The target is the General stress protein FMN-binding split barrel domain-containing protein from Bacillota.

Target sequence: MISKAEAIMREAETAVIALIDEDGFPRASTISSLKTEGISHAWFATGLKSGKAQCIRLNNKAGLCYCDGSNNVTLMGTVEILTEPEIKKEMWVDWFINHFPGGAADPEYCILKFSTEKMVLWIDSGYEELSLK

Starting minibinder sequence: VPPSPGSFADEDRERFNRRIARYERVFKKNGFTNDALIRFVFGFDLPGEDAAALEARILAALAAD

Here is the predicted structure of the unmutated complex.
Amino acid sequence: MISKAEAIMREAETAVIALIDEDGFPRASTISSLKTEGISHAWFATGLKSGKAQCIRLNNKAGLCYCDGSNNVTLMGTVEILTEPEIKKEMWVDWFINHFPGGAADPEYCILKFSTEKMVLWIDSGYEELSLK
Amino acid sequence: VPPSPGSFADEDRERFNRRIARYERVFKKNGFTNDALIRFVFGFDLPGEDAAALEARILAALAAD
């Protein structure tokens, strides 16, 4: 079940990320993942001034959902905003120049690192709840 | 060898680039703007007062491809 979940996350076009907004509402929206590290971590790029980054600075609790039509991977955890130059350079993709003209050092470019604490899997009619912590 | 935390393996980069290339094609075919593509990829708020409807159209277009 875990191996299938990891494949779903790796192949998904987008994730749905749920964040807590400034009014306390869950804010669910899509974002393209740069990479995933099994079910433990998911990585994204965005801007420091983005609505997602604003929510994370207020409350770093988050959810992720990956779906492939029949299966669902739900992750609960936390998000870090990473701005270390070495991490930004490592995670840089050439296409990002279309929004971040300063390149990997662009002051608005940041990396999001989601770290999973709990998961709920619905895969091939199987159901499993797991806690990593 | 498992990847180090923070590393961006060539496979992950190539997968992301293929995804972007497909998005560019679908957006062009359906008349979505390049600004909408950038906002969709980075998870920014989509343009216009009807952002939820635009996102639904984008997702439907991607599913139809």
């Amino acid at each position: 079940m875990i191996s299938k979940a990891e494949a779903i996350m790796r192949e998904a076009e987008t994730a749905v990320i749920a964040l807590i907004d400034e009014d306390g509402f869950p804010r669910a929206s899509t974002i393209s993942s740069l990479k995933t590290e099994g079910i433990s971590h998911a990585w994204f790029a965005t801007g420091l001034k983005s609505g997602k980054a604003q929510c994370i600075r207020l409350n770093n609790k988050a959810g992720l959902c990956y779906c492939d039509g029949s299966n669902n991977v739900t992750l609960m955890g936390t998000v870090e905003i990473l701005t270390e130059p070495e991490i930004k350079k490592e995670m840089w993709v050439d296409w990002f120049i279309n929004h971040f003209p300063g390149g990997a050092a662009d002051p608005e470019y940041c990396i999001l690192k989601f770290s999973t604490e709990k998961m709920v899997l619905w895969i091939d009619s199987g159901y499993e709840e797991l806690s990593l912590k | 060898v498992p990847p180090s935390p923070g590393s961006f393996a060539d496979e992950d980069r190539e997968r992301f680039n293929r995804r972007i290339a497909r998005y560019e094609r679908v957006f062009k075919k359906n008349g979505f703007t390049n600004d909408a593509l950038i906002r969709f990829v980075f998870g920014f708020d989509l343009p216009g007062e009807d952002a939820a409807a635009l996102e639904a159209r984008i997702l439907a277009a991607l599913a139809a491809d």

Every structure here is computed, and every verdict on binding comes from a prediction, not a measurement.

The first mutant combines F42T and G43Q in the binder and is predicted to be strongly deleterious. In the starting design, F42 on helix 2 nestles among target A45, T46, W95, F96, H99 and F100, while the backbone of the adjoining loop residue G43 hydrogen-bonds to target K52. Threonine probably cannot fill this largely aromatic pocket, and glutamine allows fewer backbone shapes than glycine. The mutant cannot be placed reliably, so the start remains the running best.

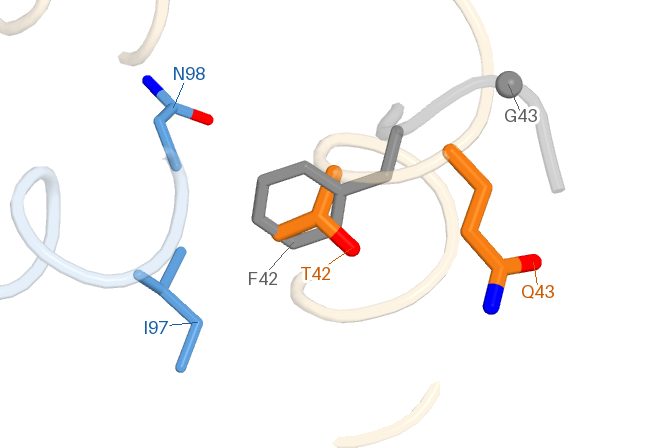
F42T and G43Q near target I97 and N98, with the old binder laid onto the new pose, old side chains in gray, new ones in orange and target residues in blue. Throughout, dashed lines are the polar contacts of just the one model drawn; only those that persist from model to model count as bonds in the text.

R15E, R19D and F44S together are also predicted to be strongly deleterious. On helix 1, R15 forms a salt bridge with target E11, and R19 hydrogen-bonds to the backbone of target A12, E13 and S33. Acids here would plausibly repel the target's glutamates. Serine also removes the loop's ring from target T46, G47, S50 and H99, though the model is too uncertain to show which loss matters.

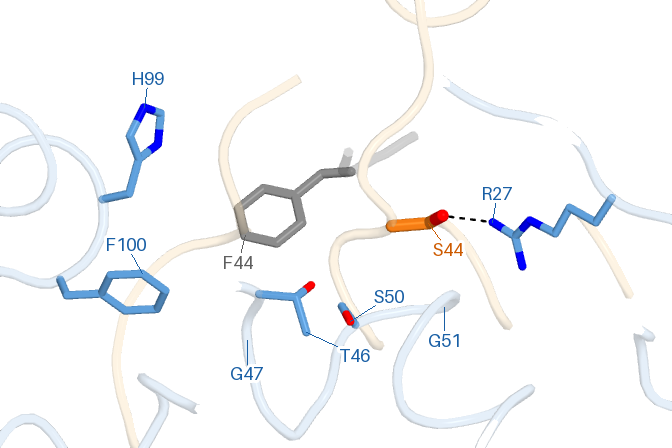
F44S with nearby target residues, including T46, G47, S50 and H99.

Pairing R13G with F42P is predicted to be deleterious. R13 on helix 1 donates a hydrogen bond to the backbone of target W92, which glycine has no side chain to reach. Proline removes the pocket-filling ring and may distort helix 2. No dependable bound arrangement emerges.

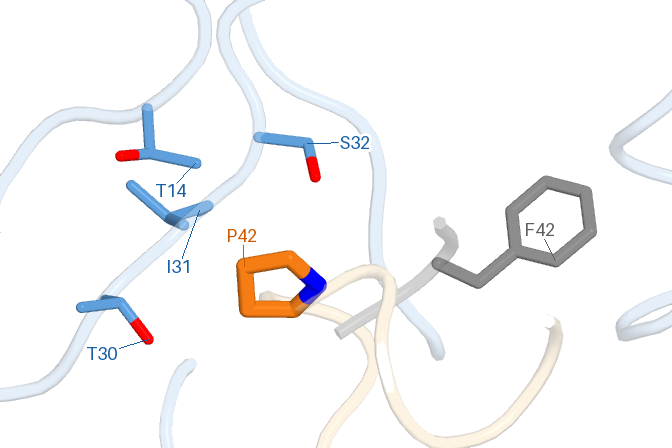
F42P beside target T14, T30, I31 and S32, with the old binder overlaid on the new pose.

For R13M with E24M, the prediction is strongly deleterious. These helix 1 residues originally hydrogen-bond to the target's W92 backbone and to W95, respectively. Methionine is a poor substitute in either role, so polar anchors around the aromatic patch may matter, although the mutant's placement is uncertain.

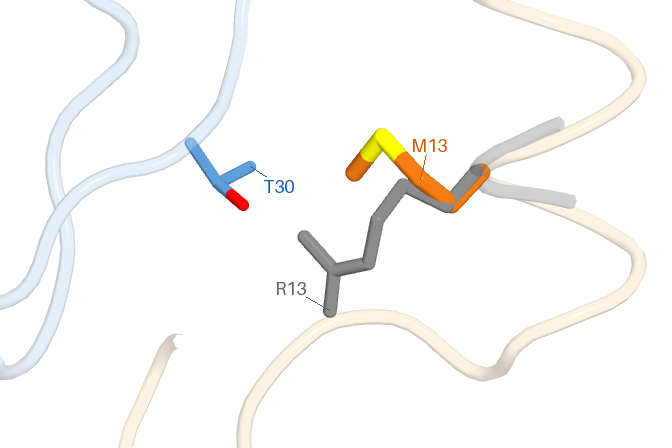
R13M near target T30, with the old binder superimposed on the new pose.

The mutant carrying R13F and L37A is predicted to be deleterious. Phenylalanine cannot donate arginine's hydrogen bond to target W92, and alanine shortens a helix 2 side chain that rests against target W95. Either loss could be responsible, and there is no trustworthy pose to inspect.

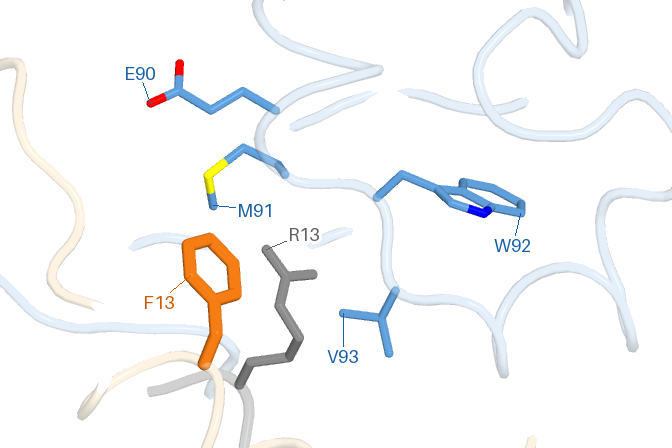
R13F alongside target E90, M91, W92 and V93.

P3A plus F42Y comes out as deleterious in the prediction. Binder P3 lies in a loop without lasting target contact, which makes F42Y the likelier cause. Tyrosine adds only a hydroxyl, but the pocket may lack room or a partner for it. The mutant's position is too doubtful to confirm this.

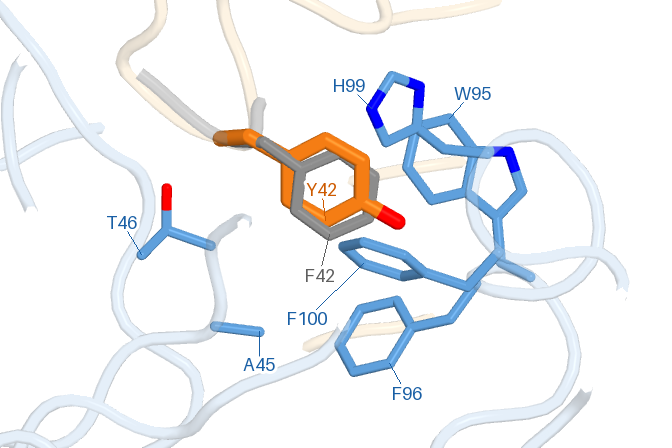
F42Y among target A45, T46, W95, F96, H99 and F100.

I38H with F44Y is predicted to be neutral. Histidine on helix 2 touches target W95, N98 and H99, just as isoleucine does. Tyrosine gives up packing against target T46 but adds hydrogen bonds to H99 and the G47 backbone. Elsewhere, binder Y23 loses its bond to the target E13 backbone. Gains and losses appear to balance, and neither mutation is kept.

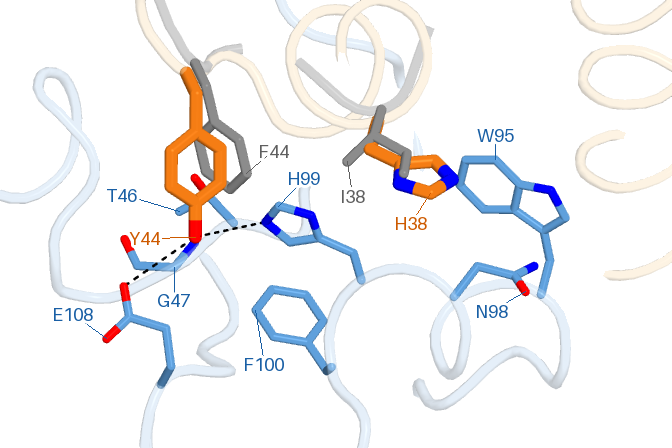
F44Y and I38H with target residues including T46, G47, W95, N98 and H99.

Combining F42Y with G43K is predicted to be strongly deleterious. No reliable pose is found, and the drop exceeds that of the earlier F42Y mutant, suggesting an added cost from G43K. Lysine could strain the loop, and it brings positive charge to a position that contacts target K52.

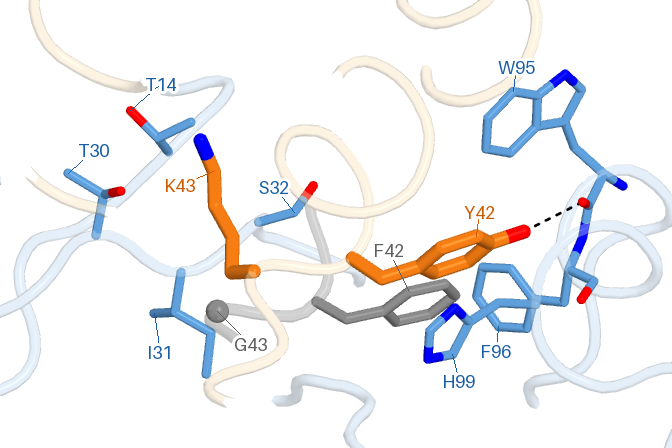
F42Y and G43K with target T14, T30, I31, S32, W95, F96 and H99.

F8L and F16M, both on helix 1, give a neutral prediction. Leucine keeps packing against target L34, K35 and M91, though no longer against E90 and V93. Methionine holds on to target V93 and F96 while losing S33 and L34. Other sizeable hydrophobic residues seem tolerable here, but the start stays the running best.

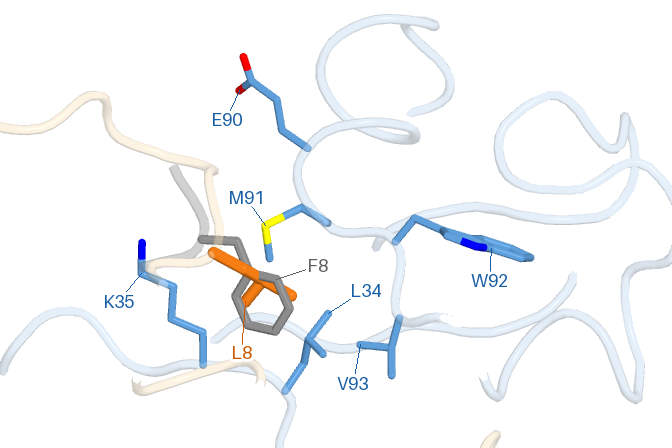
F8L beside target L34, K35 and E90 through V93.

The pair F42D and E55A is predicted to be deleterious. Aspartate would put a charge in the aromatic pocket, where shedding its water should be costly. Alanine removes the helix 3 side chain that hydrogen-bonds to target T30. Both explanations are inferences, since the complex is not modelled with confidence.

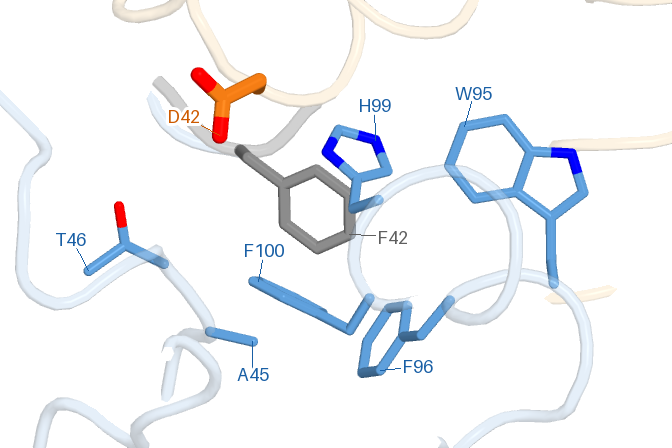
F42D amid target A45, T46, W95, F96, H99 and F100.

I20V with F42G is likewise predicted to be deleterious. Valine trims a helix 1 residue that leans on target W95, and glycine removes the pocket side chain entirely. As with every F42 replacement so far, the binder finds no convincing position.

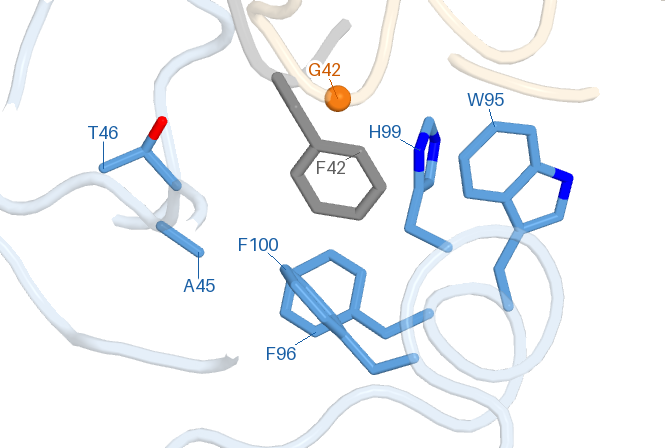
F42G with target A45, T46, W95, F96, H99 and F100.

P5S with R15F is predicted to be beneficial. Binder P5, in a loop, only grazes target W43, and serine makes no lasting contact. Phenylalanine at 15 gives up the salt bridge to target E11 but lies against target R10 without arginine's like charge. Relief of repulsion is one possible explanation, although P5S could contribute in ways the contacts do not show. This mutant becomes the running best.

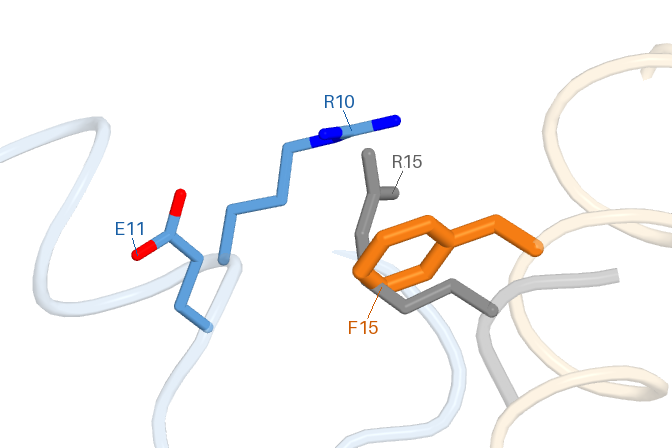
R15F next to target R10 and E11.

On that background, F15R and F44E are predicted to be beneficial. The restored arginine regains the salt bridge with target E11 and hydrogen-bonds to the R10 backbone. Glutamate stays against target S50 and H99 and adds hydrogen bonds to H99 and the G47 backbone. A polar group may suit this edge of the pocket, but tyrosine makes similar bonds in a neutral mutant, so they are probably not the whole explanation. The new running best differs from the start by P5S and F44E.

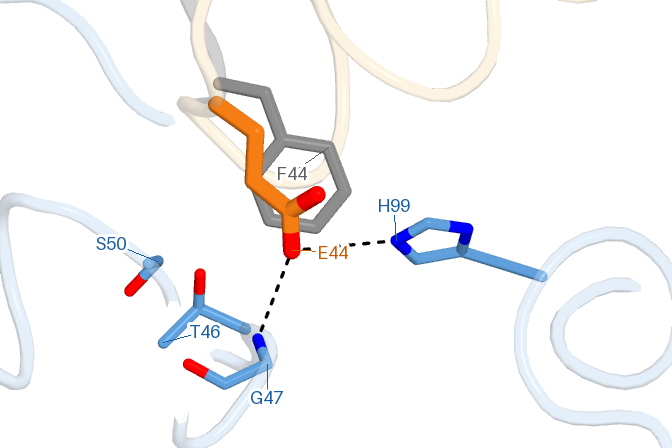
F44E beside target T46, G47, S50 and H99.

A strongly deleterious prediction follows from F16T with G43I. Binder F16 covers target L34, V93 and F96, a hydrophobic patch that threonine is probably too small to span. Branched isoleucine may crowd or constrain the loop where glycine bonds to target K52. The resulting pose is unreliable.

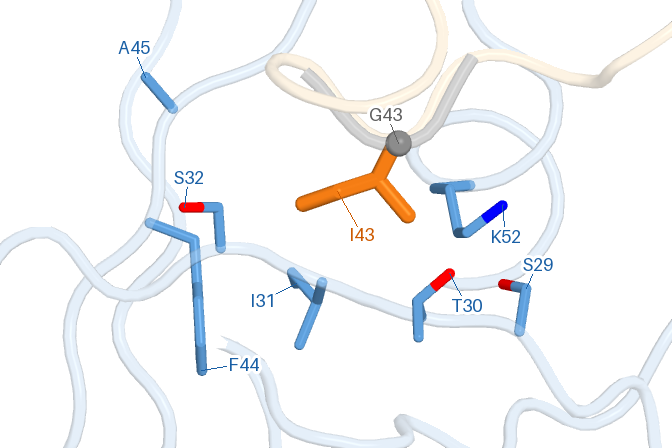
G43I near target S29 through S32 and the target's F44, A45 and K52.

The triple mutant F8E, Y23F and L37G is predicted to be strongly deleterious. Glutamate loses the ring's contacts with target L34, K35, M91 and V93, and glycine no longer reaches target W95. Phenylalanine at 23, on helix 1, still touches target E13 but drops the hydrogen bond. Lost hydrophobic packing on both helices is a plausible cause.

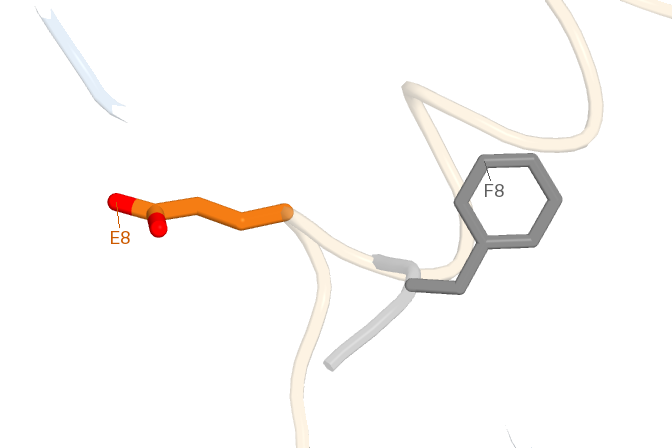
F8E, with the old binder laid onto the new pose and no target residue near enough to draw.

D12Q, R19S and Y23M, all on helix 1, are together predicted to be beneficial. Glutamine remains against target K35 and adds hydrogen bonds to the side chain and backbone of T36. Serine gives up arginine's bonds to target S32 and the E13 and S33 backbone, bonding instead to the E13 side chain, which methionine also touches. Meanwhile, binder R15 gains bonds to the backbone of target A12 and S33, perhaps using space vacated by R19. No single mutation can be credited, and all three enter the running best.

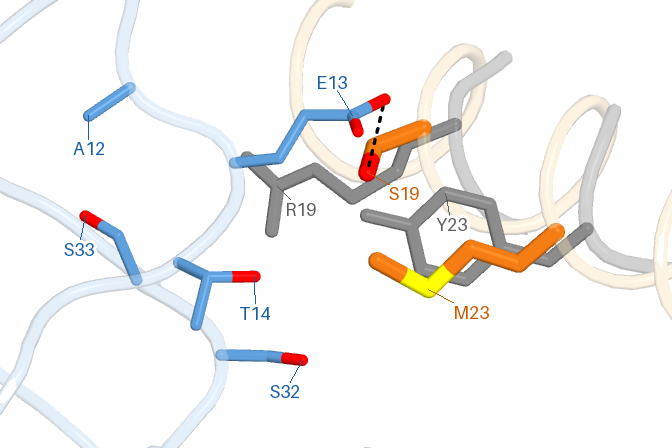
R19S and Y23M with target A12, E13, T14, S32 and S33.

R15I, F16S and S19R yield a strongly deleterious prediction. Isoleucine loses the hydrogen bonds to the backbone of target R10, A12 and S33, and serine at 16 retains only target V93. Arginine at 19 bonds to the target backbone from R10 to A12, but this apparently fails to compensate. Binder Q12 also lets go of target T36.

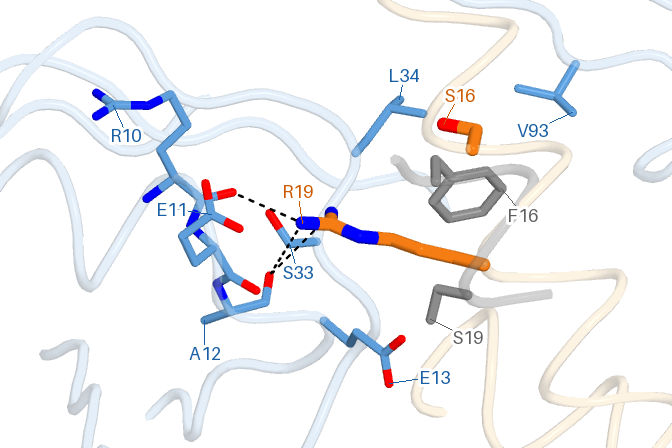
F16S and S19R near target R10 through E13, S33, L34 and V93.

F16M with E44F is predicted to be deleterious. Methionine keeps target L34 and F96 but loses S33 and V93, while phenylalanine forfeits the hydrogen bonds to target G47 and H99. Because F16M appears earlier in a neutral mutant, suspicion falls on E44F, though the backgrounds differ.

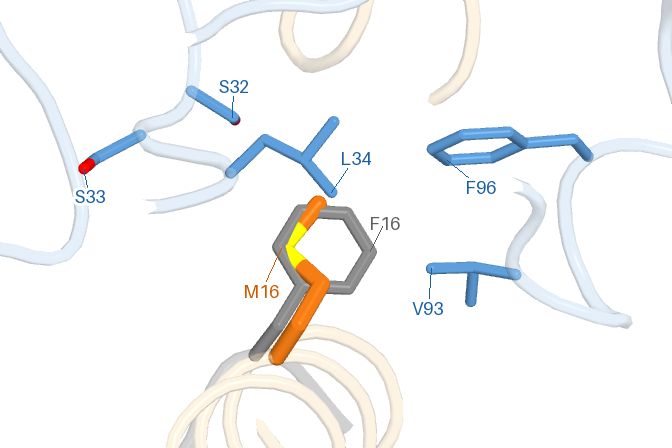
F16M beside target S32, S33, L34, V93 and F96.

Introducing I20Y and E44L is predicted to be strongly deleterious. Leucine touches target S50 and H99 without glutamate's hydrogen bonds. Tyrosine still meets target W95, and binder F16 and N17 gain contacts with it, but binder E24 and L37 lose theirs. The larger ring may disturb the arrangement around this tryptophan. The running best is unchanged.

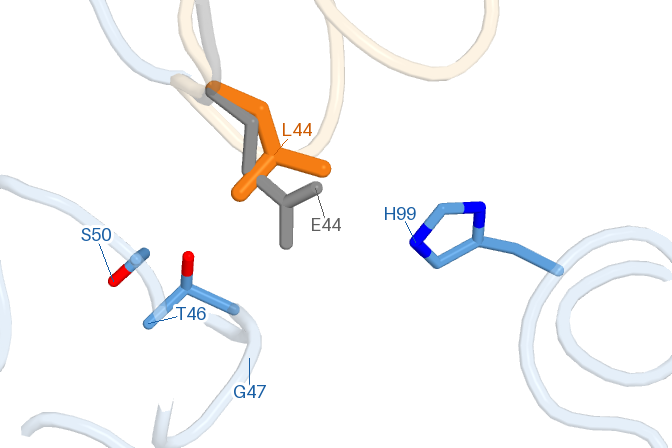
E44L with target T46, G47, S50 and H99.

The best design overall carries P5S, D12Q, R19S, Y23M and F44E. It is predicted to bind far better than the start, and its interface is modelled with confidence.

Final sequence: VPPSSGSFADEQRERFNRSIARMERVFKKNGFTNDALIRFVFGEDLPGEDAAALEARILAALAAD

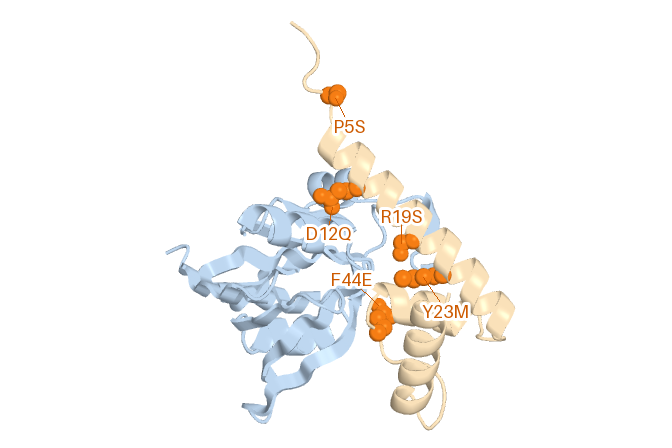
The whole final complex, with the target pale blue, the binder pale orange and side chains that differ from the start as orange spheres.

Against this target, the predictions favor a hydrophobic center built on binder F42, seated among target W95, F96, H99 and F100, with glycine following at 43. Binder I20, L37, I38 and V41 surround target W95, and histidine appears acceptable at 38. Binder positions 8 and 16 suit sizeable hydrophobic side chains facing the target's L34, K35 and V93 region.

Around this center, the favored binder residues are polar: Q12 for target T36, R13 for the target W92 backbone, R15 for the target backbone at R10, A12 and S33, E24 for target W95, and E44 for target G47 and H99. Small S19 and nonpolar M23 sit well beside target E13 in this setting, while binder R22 and D45 form salt bridges with target E13 and R27.

Since the mutations always come in groups, advice on any one position is an inference. With that limit, the predictions argue against replacing binder F42 or G43, shrinking 16 or 37 to a small residue, enlarging 20, placing acids at 8, 15 or 19, or stripping the hydrogen-bonding groups from 13, 24 and 44.